Side-chain replacements in a nanobody against a Trichoderma Kp4 domain

The starting design is a 115-residue nanobody modelled against a killer toxin Kp4 domain-containing protein from Trichoderma, possibly just one domain of it. Every structure and binding effect here is computed, not measured.

Target sequence: MLFKLAITIIASTAGVSALGINCEGSAYCSGVLGNPGANDEPLPDMVDIIDYGIDDNRWYAAGEHIACDQPSGVCAFVQKTSGAMGTDIARVVRDLANHGCTVCGSVPLGFPGTNDVNNGEVTFNFVGLDDMGSCSGLC

Starting design: QVQLQESGGGLVQPGGSLRLSCAASGSIENLLYVGWYRQPPGKQREWVATIYRLGTIRYADSVKGRFAISRDNAKNTVYLQMNDLKPEDTAVYYCNAKVRRQDSWGQGTQVTVSS

The two are predicted to dock like this:
Amino acid sequence: MLFKLAITIIASTAGVSALGINCEGSAYCSGVLGNPGANDEPLPDMVDIIDYGIDDNRWYAAGEHIACDQPSGVCAFVQKTSGAMGTDIARVVRDLANHGCTVCGSVPLGFPGTNDVNNGEVTFNFVGLDDMGSCSGLC
Amino acid sequence: QVQLQESGGGLVQPGGSLRLSCAASGSIENLLYVGWYRQPPGKQREWVATIYRLGTIRYADSVKGRFAISRDNAKNTVYLQMNDLKPEDTAVYYCNAKVRRQDSWGQGTQVTVSS
């Protein structure tokens, strides 16, 4: 019992960096792995257009693309909850840019009141050019 | 509210140049982004280039090094300078602009690259 609890504790610490606001994502969030579009640092521009241009009253289901940047293949979307209203998305995305994220990252929907992505997050991550369809800018 | 008008298309030989203009009916300083798209004959519309409000520029791989997007806030106009044109660049070119929740499109301008 005690030894198995120690293994569980180790798994919990492995998840701590992914539980709050972070700049983590796919290996393709770096230009090193053949995604040179990541070197253009798309996240601040995507945050800007979401903050100023999102429809506050639109519901975005989990996985629905909010905004995408070509050619980086990076999109913003909600995950770890069923969705979010545009106003709630806009409220938190500036915090990713202010956190220093340049390509990918996640911010809890409850940020800064809660710093726990497991209750829902807006994430910026690589989805691939084929999966973006024709979306460039706000979707 | 913002209306867009493209101009500058035409017939040009391979290796030639054209400059497309996208004139806006209002100030472009508040546009979130302006993009150029093209629709080749019989194909779906494809993205070409974007300039963001903060000044960052993106190009499709097929046009990098040959095309340059720019804007002139005083003239409320966005440009697409197209150099070293190829037959594959033949398309109707559209500009698109985003102002808050309004997504505006021009009517398109034909570019034909032919020997």

Numbering is sequential along each chain, not an antibody scheme. Residues belong to the binder unless marked as the target's; both chains have a Y52.

In CDR1, L32 rests on target Y52, while Y33 lies against target I49 and G137 and hydrogen-bonds to the target L138 backbone. CDR2 faces an acidic patch: binder Y52, R53, T56 and R58 make polar contacts among target D45, D48 and D69. Framework W47 covers target Q70 and P71. In CDR3, K98 meets target L138 and R101 reaches target I54, D55 and D56. Each step modifies the working design, the best so far, and is compared with it.

Problem: What does K98F/R100G in CDR3 do?

Solution: Predicted affinity is higher, and both replacements are kept. K98 touches target L138; F98 adds target G53. R100 only grazes the target, and G100 makes no lasting contact. An aromatic ring plausibly suits this nonpolar spot, but the two effects cannot be separated.

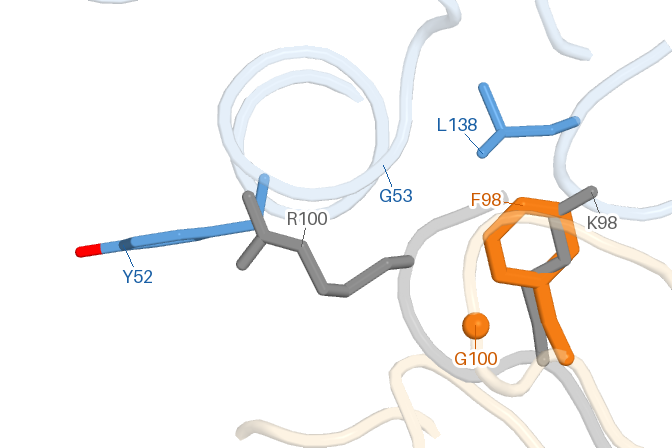
K98F/R100G near target Y52, G53 and L138, with old side chains gray, new ones orange and target residues blue. In every panel, a dashed line is a polar contact in that particular model; some don't hold up in repeat predictions, and the text doesn't count them.

Problem: How does Y52H/D103E, in CDR2 and CDR3, fare?

Solution: It ranks far lower, with no reliable placement on the target. Binder Y52 lies against target D45 and I49 and hydrogen-bonds to target D69, whereas D103 merely brushes target L138. The shorter histidine is the likelier culprit, though neither replacement is isolated.

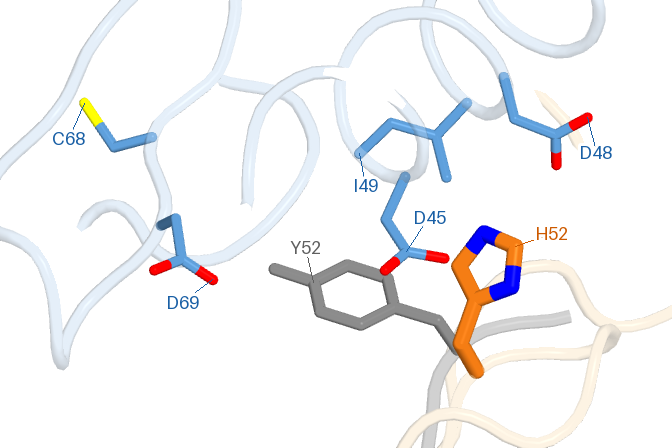
Y52H laid onto the earlier pose, near target D45, I49 and D69.

Problem: What follows from Y33F/F98P?

Solution: Computed binding goes down sharply, and the nanobody docks differently. Position 33 leaves target I49, G137 and L138 for target Q70 and P71, and position 98 moves from target G53 and L138 to target S136 and G137. Losing a hydroxyl, losing a ring or constraining CDR3 with proline could each contribute.

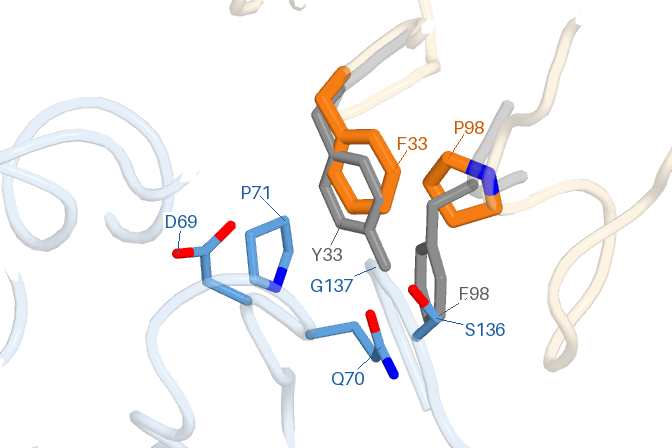
Y33F/F98P with the old binder laid onto the new pose, near target Q70, P71, S136 and G137.

Problem: How does F98Q compare?

Solution: Predicted affinity is lower. Q98 loses target G53 but hydrogen-bonds to the target L138 backbone, while Y33 switches from that backbone to that of target S136. W47 loses target Q70, and R101 its bond to target I54. Glutamine may be competing with Y33 for one partner.

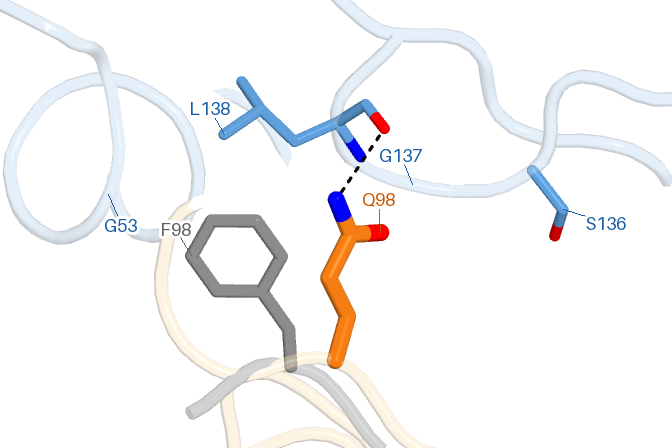
F98Q near target G53, S136, G137 and L138.

Problem: What happens with F98S?

Solution: The variant ranks much lower, and its position on the target is uncertain. Serine is probably too small to cover target G53 and L138 as the ring does.

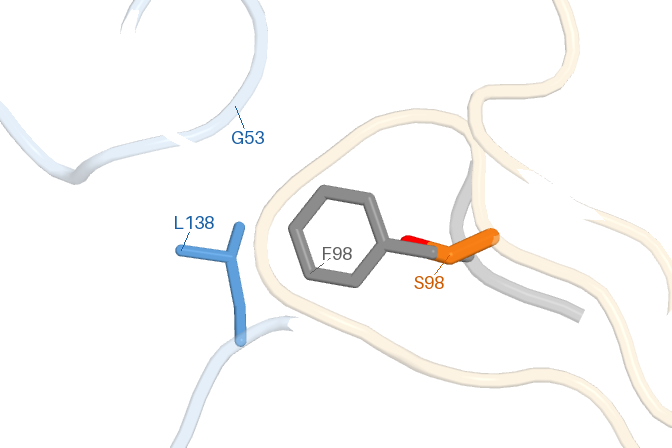
F98S near target G53 and L138.

Problem: What is the effect of D103N?

Solution: Computed binding goes up, and N103 joins the working design. D103 skims target L138 and N103 has no persistent contact, but R101 gains a hydrogen bond to the target Y52 backbone. The benefit looks indirect, perhaps from removing a negative charge near an acidic target.

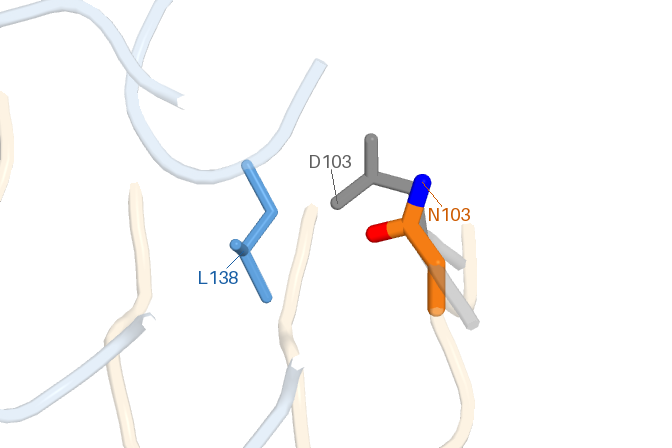
D103N near target L138.

Problem: How does R53M/R101N, in CDR2 and CDR3, rank?

Solution: Far lower, with no dependable binding mode. R53 forms a salt bridge with target D48 and leans on target Y52, while R101 bonds to the backbone of target Y52 and I54. Methionine cannot form a salt bridge and asparagine has less reach; either may be responsible.

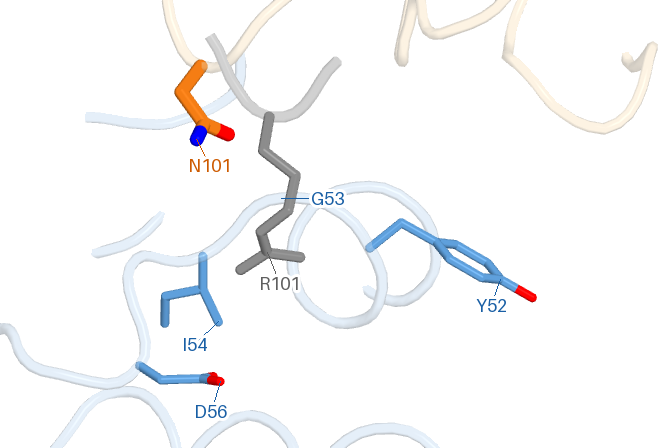
R101N near target Y52, G53, I54 and D56.

Problem: What does Y33H do?

Solution: It is expected to reduce affinity. H33 keeps the contacts with target I49 and G137 and the backbone bond to target L138. Elsewhere, T50 gains a bond to target S136, and R101 gains contact with target G53 but loses its bond to target Y52. These exchanges do not clearly explain the drop.

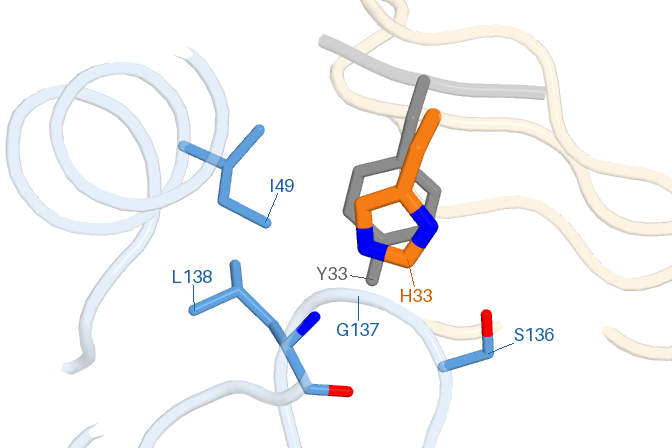
Y33H near target I49, S136, G137 and L138.

Problem: How does T56S in CDR2 compare?

Solution: Predicted affinity is higher, and S56 is carried forward. Both side chains hydrogen-bond to target D45. Framework Y37 gains a bond to target S136, and R58 recovers the salt bridge to target D45 seen at the start. Shedding a methyl group may let the interface settle more closely.

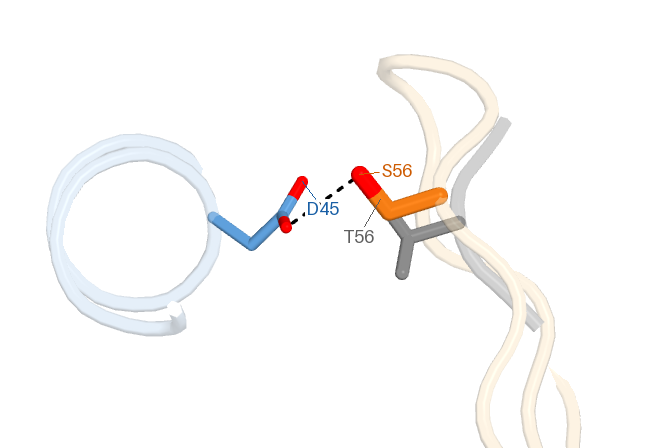
T56S beside target D45.

Problem: What comes of Y33L?

Solution: Computed binding falls steeply. L33 retains target G137 but loses target I49 and the backbone bond to target L138. F98 also loses target G53, and R101 its bond to target Y52, suggesting that tyrosine helps seat CDR3 as well.

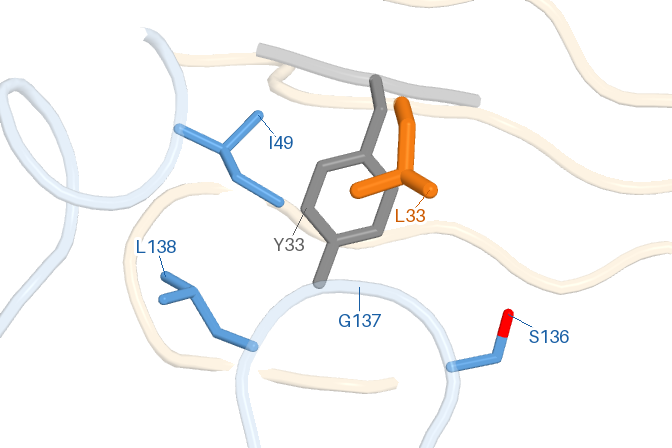
Y33L near target I49, S136, G137 and L138.

Problem: How does Y33F fare by itself?

Solution: Predicted affinity is much lower. F33 still touches target I49, G137 and L138, but without a hydroxyl it cannot bond to the target L138 backbone. In this design, that hydrogen bond appears to matter greatly.

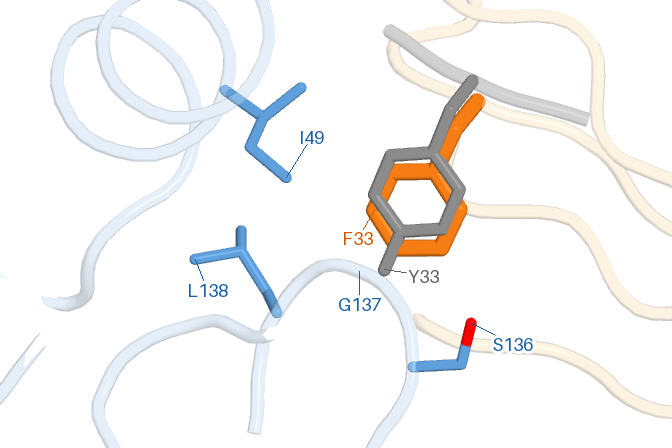
Y33F near target I49, S136, G137 and L138.

Problem: What is the effect of F98T?

Solution: It ranks lower. T98 holds neither target G53 nor L138. Y33 gains target S136 but loses target I49 and its backbone bond, while R101 trades its bond to target Y52 for contact with target G53. The large ring at 98 seems to support its neighbours.

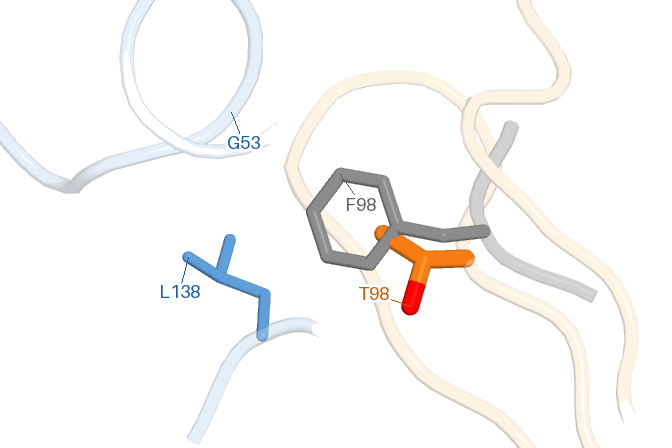
F98T near target G53 and L138.

Problem: What does S56Y do?

Solution: It is expected to reduce affinity greatly, and no convincing complex emerges. S56 bonds to target D45 at short range. Tyrosine also has a hydroxyl, but its bulky ring probably carries it too far out.

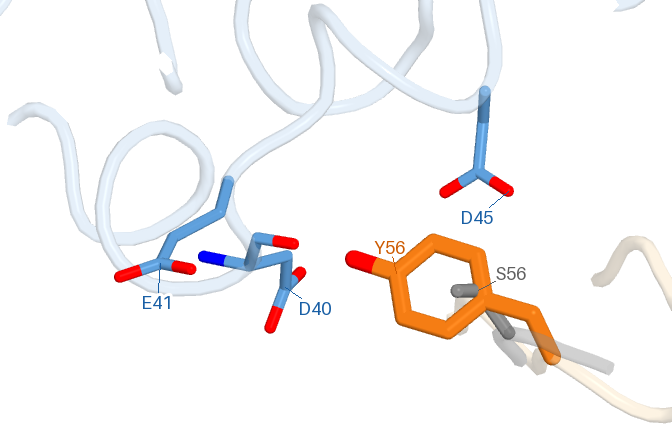
S56Y laid onto the earlier pose, near target D40, E41 and D45.

Problem: How does Y33F/F98Q compare?

Solution: Predicted affinity is about unchanged, so the working design stays. F33 gives up the backbone bond to target L138, but Q98 supplies one, which may explain why two individually unfavorable replacements are tolerated together. The nanobody also shifts: N30 bonds to target Y52, L32 reaches target L138 and R58 reaches target P42. Meanwhile Y37 loses its bond to target S136, W47 leaves target Q70, and R58 loses its salt bridge to target D45.

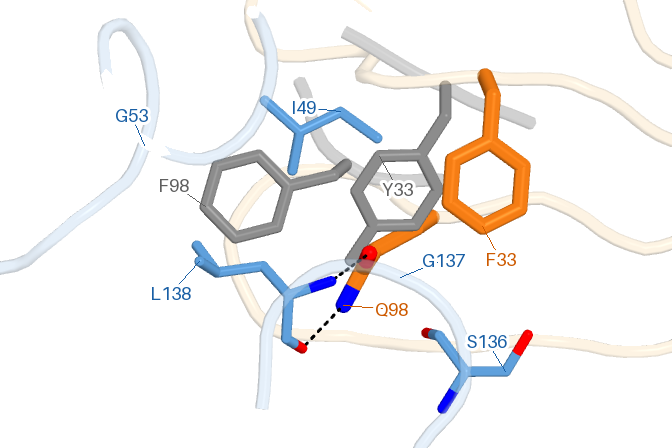
Y33F/F98Q near target I49, G53, G137 and L138.

Problem: What follows from Y52R/R53W in CDR2?

Solution: Computed binding drops heavily, leaving no trustworthy pose. The pair removes the tyrosine ring from target I49 and the salt bridge from target D48. An arginine at 52 apparently does not compensate, despite the acidic surroundings, but the blame cannot be divided.

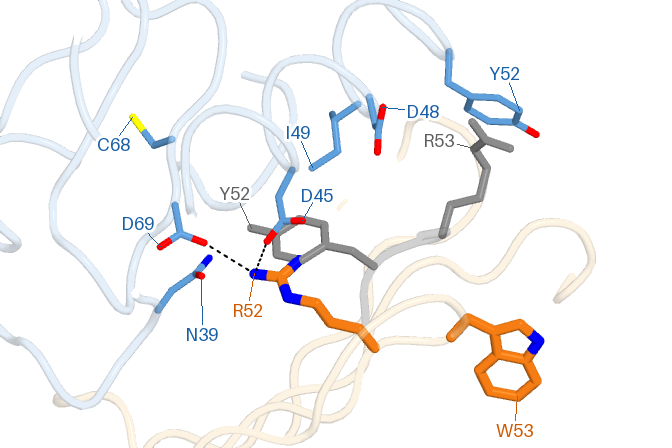
Y52R/R53W near target D45, D48, I49, Y52 and D69.

Problem: How does L32I/Y33K in CDR1 fare?

Solution: It ranks far lower and cannot be placed with confidence. L32 rests on target I49 and Y52, and Y33 shares target I49. Putting a charged lysine on this nonpolar patch may be costly, though isoleucine's different branching could also contribute.

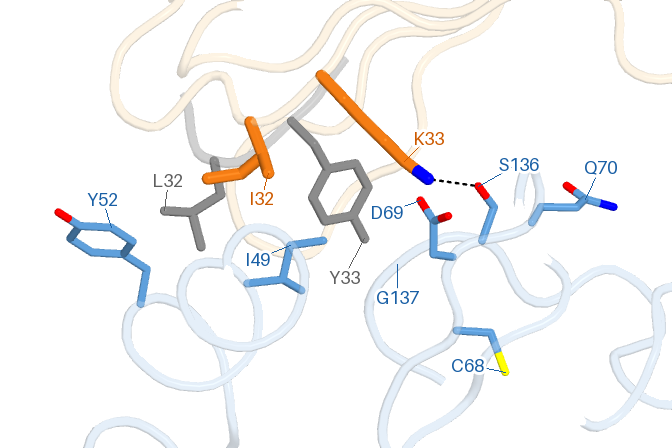
L32I/Y33K near target I49, Y52, S136 and G137.

Problem: What happens with Y33V/Y52F?

Solution: Predicted affinity is far lower, and the pose is unresolved. Neither new side chain can make the tyrosine hydrogen bonds, from 33 to the target L138 backbone and from 52 to target D69. Given the other results at 33, valine alone might account for this.

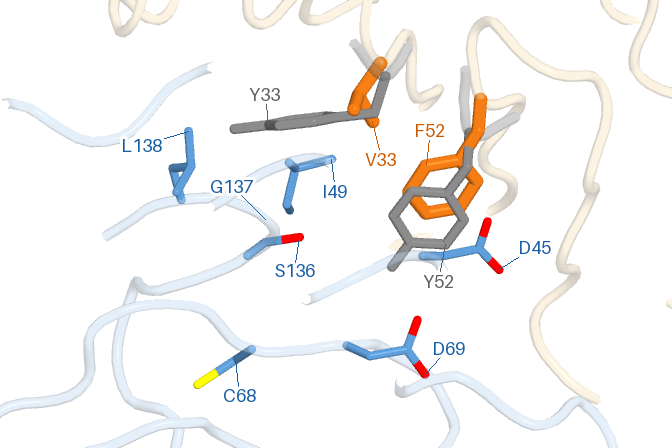
Y33V/Y52F laid onto the earlier pose, near target I49, D69, G137 and L138.

Problem: What is the effect of R53K?

Solution: Computed binding goes down sharply, with no credible docking. Lysine keeps the positive charge, so charge alone seems insufficient. Arginine's longer side chain and flat guanidinium group may be needed to pair with target D48 while lying against target Y52.

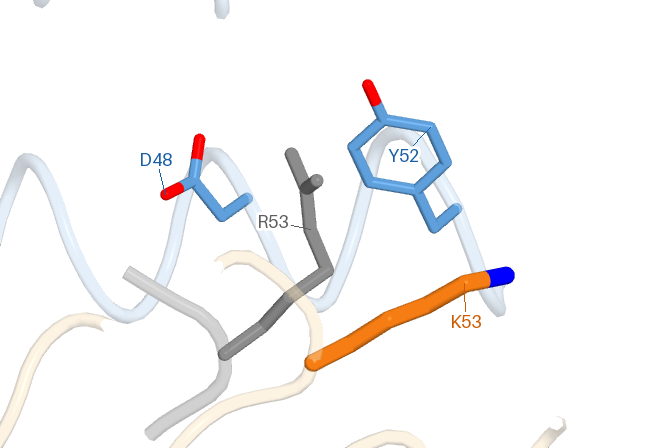
R53K near target D48 and Y52.

The best design overall carries T56S/K98F/R100G/D103N. Its predicted affinity is far higher than the starting design's, and its interface is modelled with confidence.

Final design: QVQLQESGGGLVQPGGSLRLSCAASGSIENLLYVGWYRQPPGKQREWVATIYRLGSIRYADSVKGRFAISRDNAKNTVYLQMNDLKPEDTAVYYCNAFVGRQNSWGQGTQVTVSS

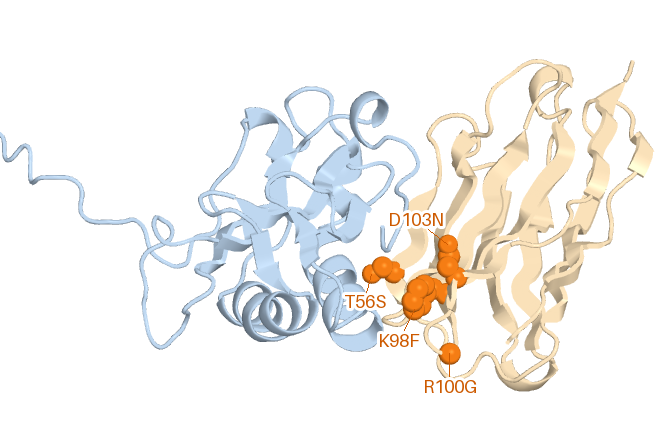
The whole final complex, with the target pale blue, the binder pale orange and side chains that differ from the start as orange spheres.

Against the target's acidic patch, the predictions favor arginine at 53 for target D48 and a small hydroxyl side chain at 56 for target D45. Binder Y52 bonds to target D69, and replacing it ranks far lower, though it is only replaced in pairs. R58 forms salt bridges with target D40, D45 and D69, and framework Y37 and W47 extend the interface, but these three are never varied.

Around target I49, G53 and L138, the predictions favor tyrosine at 33 and phenylalanine at 98, combining nonpolar cover with a hydrogen bond to the target L138 backbone. F33 with Q98 is a comparable alternative that keeps such a bond. Beside them, the favored design has L32 on the target helix, R101 bonding to the target backbone and a neutral asparagine at 103.

The predictions argue against lysine at 53, a bulky ring at 56, small polar residues at 98, and replacing Y33 on its own.